Biochemist: The target is an enoyl-CoA hydratase from Chloroflexota, with this sequence: MSDIHVRQRNGIFWLILDRHPRNMLTATMLEQLAEALLKASNKSPRLIVLTGMGEDAFCGGVDLPADSTEAQRQEILLAAQKIDESFSMLYRQGIPTVALIKGLALNAGCELALLCDTLLAREDAEFQLPETSSSIFPRTQTILASVIGQQEMEHLVQSSENVDARAALRLGLVHQVLASRRFLQDAEELLTMLMSAA

The starting minibinder is: MSEVAEKILEKVEFPANPENARKRAKKVLEENTERSRWLLKSKIVTLLHSAKVLRREGYSEEEVKEGVKEYIEWLLKEVLK

Modelled complex:
Amino acid sequence: MSDIHVRQRNGIFWLILDRHPRNMLTATMLEQLAEALLKASNKSPRLIVLTGMGEDAFCGGVDLPADSTEAQRQEILLAAQKIDESFSMLYRQGIPTVALIKGLALNAGCELALLCDTLLAREDAEFQLPETSSSIFPRTQTILASVIGQQEMEHLVQSSENVDARAALRLGLVHQVLASRRFLQDAEELLTMLMSAA
Amino acid sequence: MSEVAEKILEKVEFPANPENARKRAKKVLEENTERSRWLLKSKIVTLLHSAKVLRREGYSEEEVKEGVKEYIEWLLKEVLK
Repeated sequence: MSDIHVRQRNGIFWLILDRHPRNMLTATMLEQLAEALLKASNKSPRLIVLTGMGEDAFCGGVDLPADSTEAQRQEILLAAQKIDESFSMLYRQGIPTVALIKGLALNAGCELALLCDTLLAREDAEFQLPETSSSIFPRTQTILASVIGQQEMEHLVQSSENVDARAALRLGLVHQVLASRRFLQDAEELLTMLMSAA
Repeated sequence: MSEVAEKILEKVEFPANPENARKRAKKVLEENTERSRWLLKSKIVTLLHSAKVLRREGYSEEEVKEGVKEYIEWLLKEVLK
């Protein structure tokens, strides 16, 4: 049973995080996502969409209990590295990625969303970056610094403050905020427009 | 700036650091790769979609056209400084 669901339609690969609660990431789930990204890349899709199942969260972060061993932490980091390599490969192949964010994108969940090229957020989305010591996708800080500047990136990381959807839009973290009432309709319409403008 | 232009700013990405936005735009133009063309396309598409949403919210075609024009002029000034 996979915690990552894959759907294919009209040249779009949908990768759906689905693990209750809050789509929290395990090492196994990260491995499944890396495999799904690789399989999608081999099909040369027009677009890859990453989103979370449910209404409460895109992804709340890593599922790593307080009593976890260093070996268990390293397992997470190795699996996360495979995902980072997959996104680098998609970039080299010119395959665009879109994150659809409903609800919470926290810690590693925020980092995962930021690996995508385009972020579309529902009005209720909230973002929080992990402390540097807790980061599992460190390239995200480089990406964010290129968008908002090094000092502002460091401020958000150190403050750990929640950034709501409108603040995320003003900072350049997300590309568009969509109304909750029409979120999926507007998102699919926008994706169709993106694909038809080739 | 008009009310529509301000609403477009509320819906579409606003660069927090104009210098970085200029560097990214310059890089996009110089690389002229499939990825860089996608990034430019995505900015245009999000703008057009926001205009469509504003029409559904009751703004007239003329109000939306003027607001989009103001937003584009503002964005170009920020990017091309």

Structural biologist: Every structure here, and every gain, loss or tie, is computed rather than measured.

Biochemist: The first round is N20R, in the binder's second helix. What happens?

Structural biologist: Computed binding goes up, and this becomes the incumbent, the design we build on. The asparagine hydrogen-bonds to the backbone of target A145 and rests against S146. Arginine gives those up to lie against target I148. Its long side chain has a hydrocarbon stretch that may suit isoleucine's nonpolar surface.

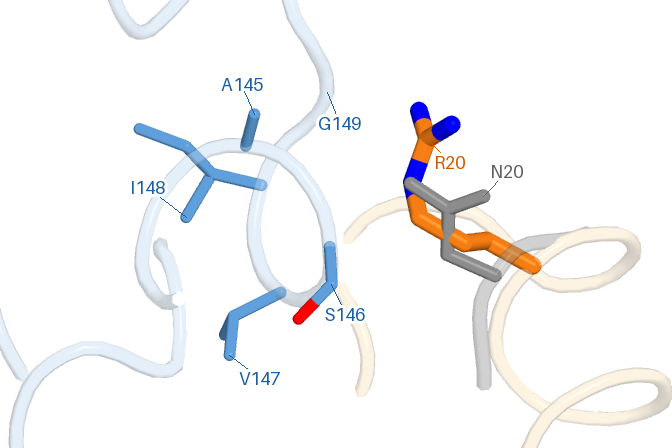
N20R, with the old side chain in gray, the new one in orange, and target A145, S146, V147, I148 and G149 in blue. Only one of the repeated predictions is pictured each time, with dashes for its possible hydrogen bonds; some don't hold up in repeat predictions, and the text doesn't count them.

Biochemist: What about E34P, in the binder's third helix?

Structural biologist: It comes out ahead in the prediction and is kept. Glutamate and proline both only graze target G94, and binder A16 loses its contact with target L171, so the contacts don't explain the gain. Proline restricts the backbone and might help position this end of the helix.

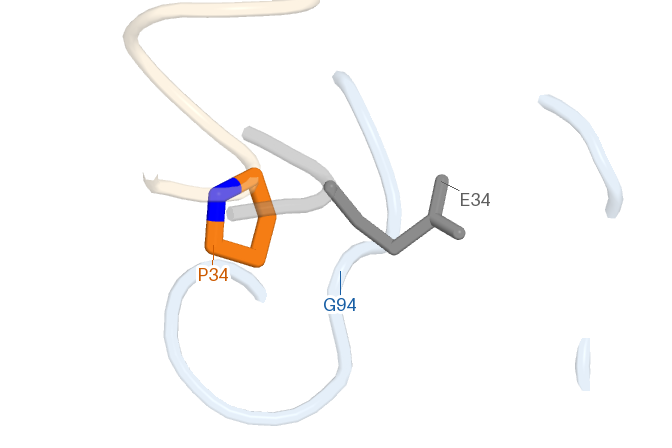
E34P beside target G94.

Biochemist: And H49F, further along that helix?

Structural biologist: Predicted binding is essentially unchanged, so H49 stays. Histidine hydrogen-bonds to target Q176, E189 and the backbone of D186. Phenylalanine cannot do that, but it keeps the packing against target D186, E189, L190 and M193 and adds L178. Elsewhere, binder K11 and R24 gain contacts, while R56 loses its salt bridge to target E189. The gains and losses may simply cancel.

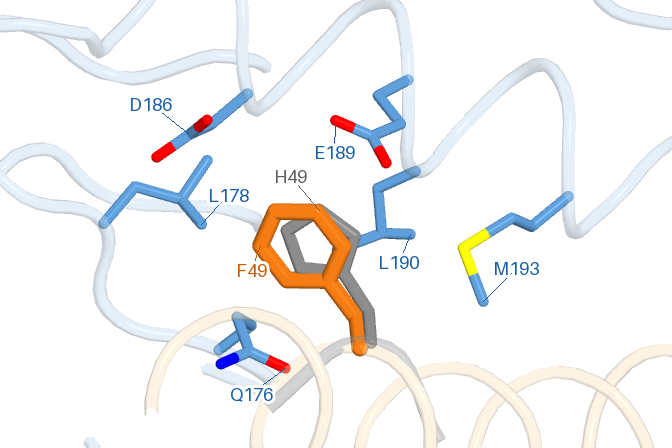
H49F among target Q176, L178, D186, E189, L190 and M193.

Biochemist: How does T46D fare, one turn back?

Structural biologist: Computed binding goes down sharply, and the incumbent stands. Either residue sits against target Q176, but with aspartate, binder H49 loses its hydrogen bond to that glutamine. The backbone bond between binder A16 and target R170 also goes. A likely cost is placing a charge where it is partly shielded from water and has no positive partner.

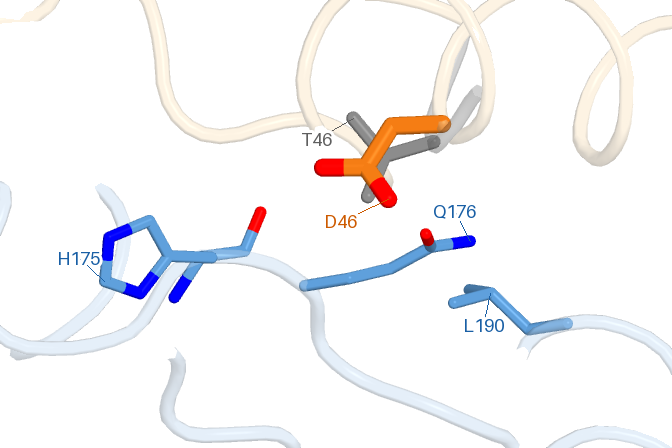
T46D with target H175, Q176 and L190.

Biochemist: What does E10L do in the binder's first helix?

Structural biologist: It reduces predicted binding and is dropped. Glutamate only brushes target R166, L169 and V177, whereas leucine settles against R166. Closer contact may not make up for removing a negative charge near that arginine, since opposite charges attract even without a direct salt bridge.

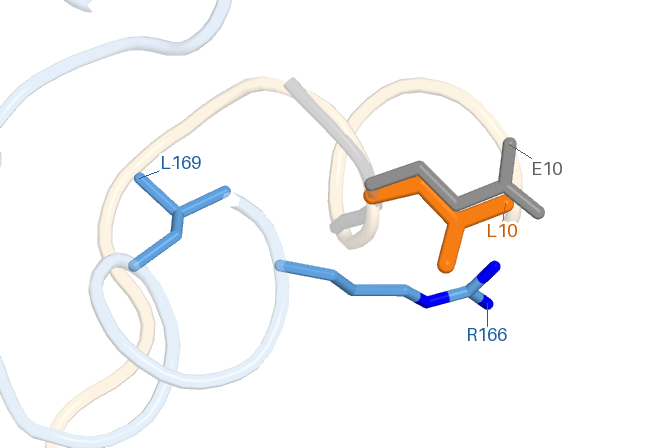
E10L near target R166 and L169.

Biochemist: Back in the third helix, what about K52M?

Structural biologist: That comes out behind in the prediction, so lysine stays. It forms a salt bridge with target E189. Methionine still touches E189 and reaches target M193, but has no charge to pair with the glutamate, which probably matters more. Binder V45 also loses contact with target L190, and binder H49 its hydrogen bond to target Q176.

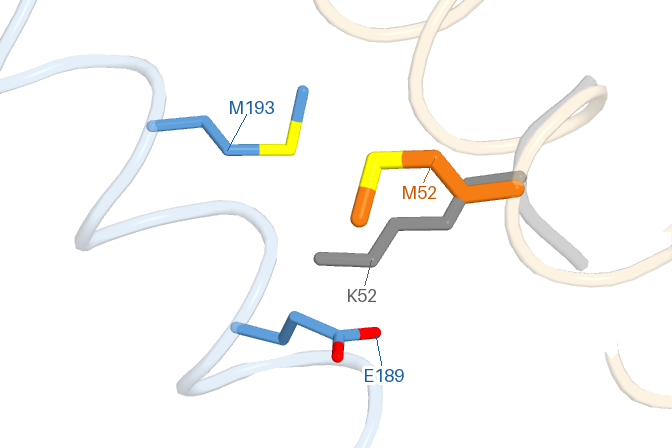
K52M with target E189 and M193.

Biochemist: The next round is E13Y/K41V, in the binder's first loop and third helix. What is the result?

Structural biologist: Predicted binding is reduced, and neither change is kept. Binder E13 lies against target G172 and H175, with a backbone-to-backbone hydrogen bond to H175; tyrosine meets target L169 and R170 instead. Binder K41 touches target L194 and A197 and hydrogen-bonds to the L194 backbone, while the shorter valine retains only A197. Either change could be responsible.

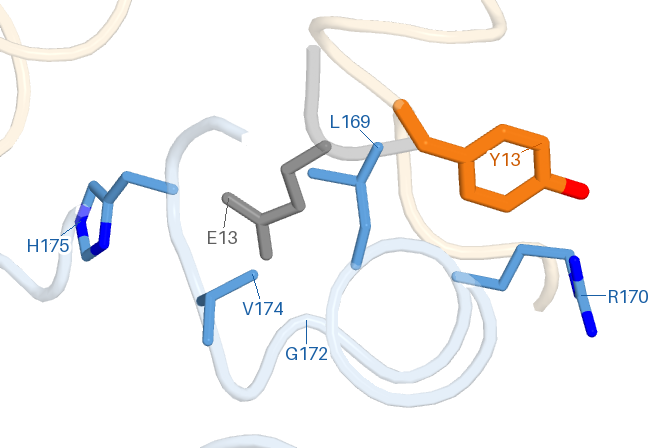
E13Y with target L169, R170, G172, V174 and H175.

Biochemist: And E13G/R35H, in the same loop and helix?

Structural biologist: The pair improves predicted binding, and both join the incumbent. Glycine gives up the contacts with target G172 and H175 and just skims L169, while neighbouring binder V12 gains contact with target Q176. At binder position 35, histidine stays against target Y91 and replaces arginine's salt bridge to D117 with a hydrogen bond and close packing. A more flexible loop or a compact ring might help, but their effects can't be separated.

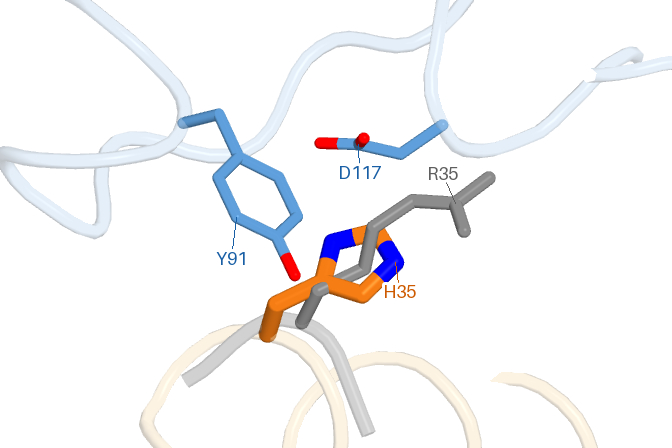
R35H beside target Y91 and D117.

Biochemist: What happens with S50N, also in the third helix?

Structural biologist: Computed binding goes up, so N50 is carried forward. Serine scarcely reaches target Q176, while the longer asparagine hydrogen-bonds to it, plausibly because its amide can span the gap. Other contacts shift too: binder A16 regains target L171, binder V12 leaves target Q176, and binder K11 loses its backbone bond to target V177.

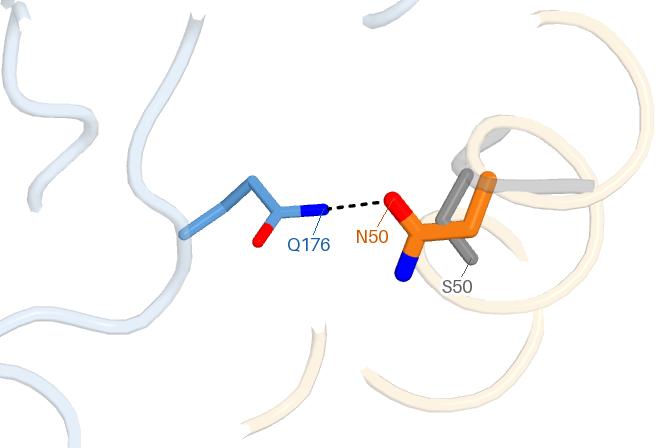
S50N beside target Q176.

Biochemist: Returning to the first helix, how does E10Y do?

Structural biologist: It falls behind the incumbent in the prediction and is discarded. Tyrosine leans on target R166, which glutamate hardly contacts, and binder S42 loses a hydrogen bond to target T118. Leucine and tyrosine both add contact here while removing the charge, which strengthens the inference that the charge is useful.

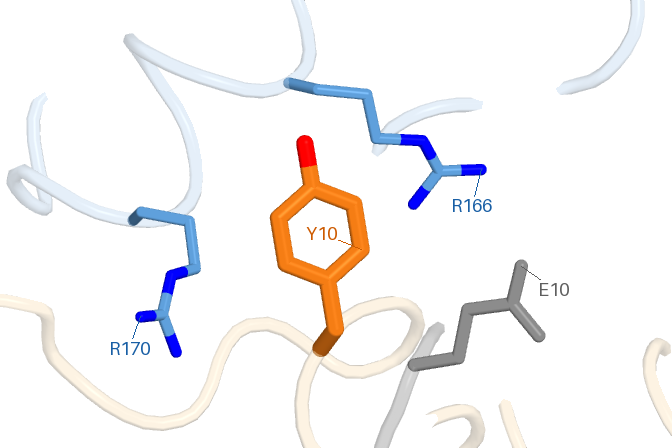
E10Y near target R166 and R170.

Biochemist: What about N50H in the third helix?

Structural biologist: Predicted binding is greatly reduced, and asparagine stays. Its hydrogen bond to target Q176 gives way to a glancing contact. Histidine can form hydrogen bonds, but its rigid ring may present them at the wrong angle. Serine lacks that bond too, so the size of the drop may also reflect an awkward fit.

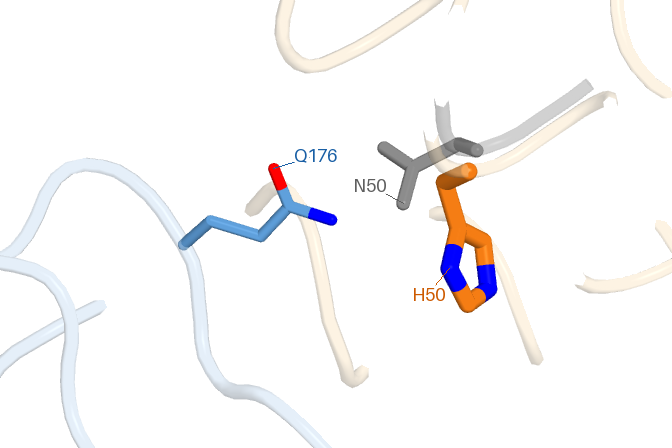
N50H beside target Q176.

Biochemist: And H35W, near the start of that helix?

Structural biologist: Computed binding goes down, so the incumbent keeps H35. Both rings rest against target Y91 and D117, but tryptophan makes no hydrogen bond to D117. Binder S42 also trades its bond to target T118 for contacts with target H175. The larger ring may fit this partly polar site less well and nudge the helix.

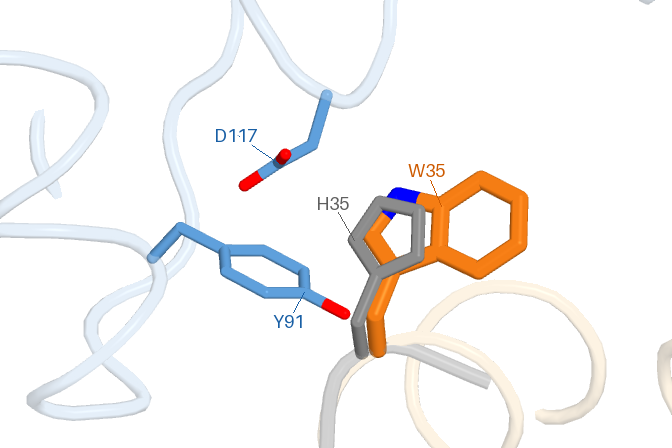
H35W with target Y91 and D117.

Biochemist: What does V45L do, in the middle of the helix?

Structural biologist: It comes out far behind in the prediction and is dropped. Valine and leucine both touch target M193 and L194, and the only loss is the bond from binder S42 to target T118. That hardly explains so large a fall. Perhaps the space suits valine's short, branched shape and leucine crowds it.

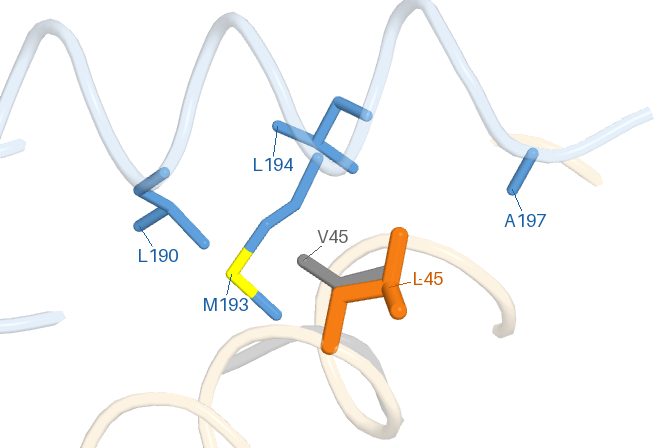
V45L among target L190, M193, L194 and A197.

Biochemist: How about changing that binder serine itself, with S42L?

Structural biologist: Predicted binding is improved, making this the new incumbent. Leucine exchanges the hydrogen bond to target T118 for packing against T118, H175 and L194. Binder H49 gains contact with target Q176 and L178. Meanwhile, the hydrogen bonds from binder H35 to target D117 and from binder H49 to target E189 disappear. Filling this space with a nonpolar side chain seems to outweigh those losses.

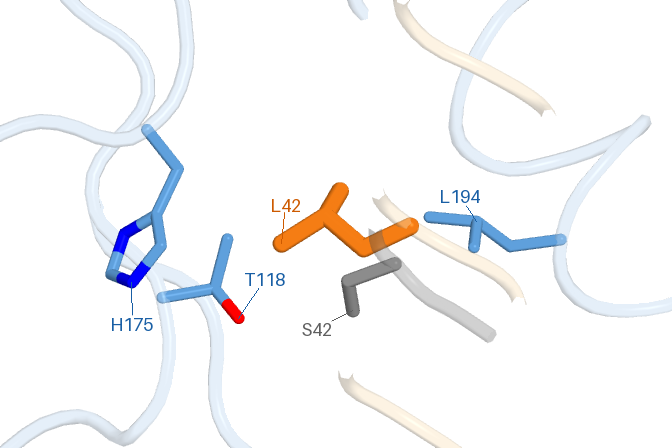
S42L with target T118, H175 and L194.

Biochemist: What about T46V, a turn further on?

Structural biologist: The prediction is about level, so threonine stays. Valine has a similar shape and also sits against target Q176. Binder H49 and N50 lose their contact and hydrogen bond with that glutamine, respectively, while binder K11 gains a backbone bond to it. Taken with T46D, this suggests that the hydroxyl is dispensable and a small, uncharged, branched residue is what fits.

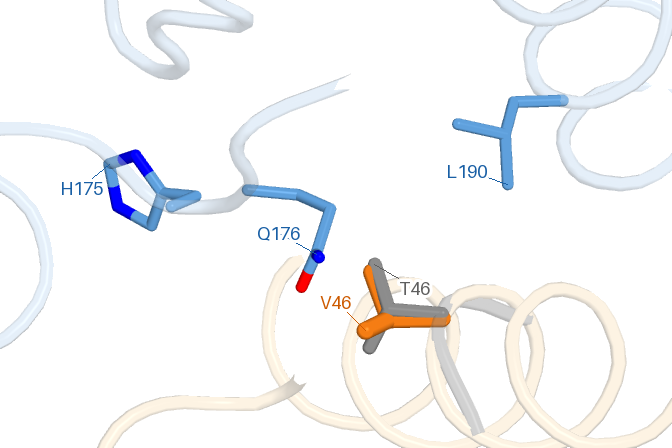
T46V with target H175, Q176 and L190.

Biochemist: And K52R, in the same helix?

Structural biologist: Computed binding holds about steady, and the incumbent keeps lysine. Both residues form a salt bridge with target E189, and binder K11 again gains a backbone bond to target Q176. Set beside K52M, this suggests that positive charge matters more than which side chain supplies it.

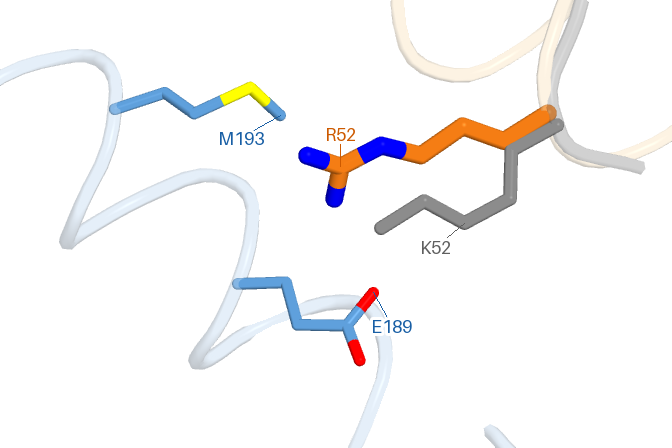
K52R with target E189 and M193.

Biochemist: Which design is best overall?

Structural biologist: The one carrying E13G/N20R/E34P/R35H/S42L/S50N. It comes out far ahead of the start in the prediction, and its interface is modelled with confidence. Its sequence is: MSEVAEKILEKVGFPANPERARKRAKKVLEENTPHSRWLLKLKIVTLLHNAKVLRREGYSEEEVKEGVKEYIEWLLKEVLK

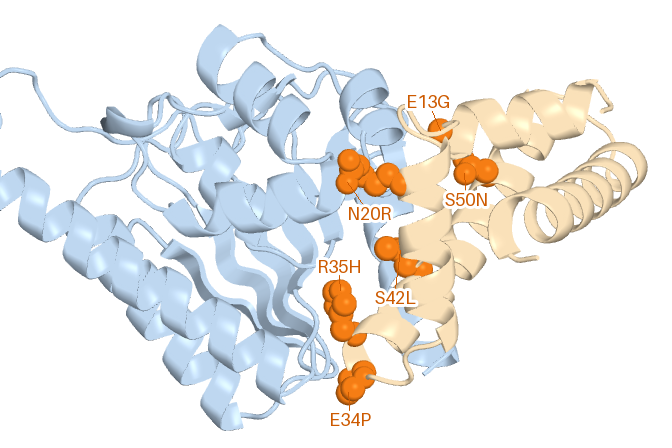
The whole final complex, with the target in pale blue, the binder in pale orange, and side chains that differ from the start as orange spheres.

Biochemist: So what does this target want from a binder?

Structural biologist: The predictions favor a helix with a closely fitted nonpolar centre. Binder W38, never varied here, lies against target L47, P96, V98 and L194. Binder L42 fills the space by target T118, H175 and L194, and binder V45 meets target L190, M193 and L194. Next to these, binder position 46 suits threonine or valine, and 49 accepts histidine or phenylalanine.

Around that centre, they favor matched polar groups: binder N50 for target Q176, and positive residues facing the acidic patch, with binder K52 pairing with target E189 and binder R56 with target D186 and E189. Arginine at binder position 20, proline at 34 and glutamate at 10 are also preferred, while binder G13 and H35 improve on the starting residues as a pair, with neither tested alone against them.

The predictions argue against aspartate at binder position 46, leucine at 45 and histidine at 50 most strongly, and also against tryptophan at 35, the E13Y/K41V pair, and removing the charge at 10 or 52. Extra nonpolar bulk appears to help where there is room for it and no useful charge is given up.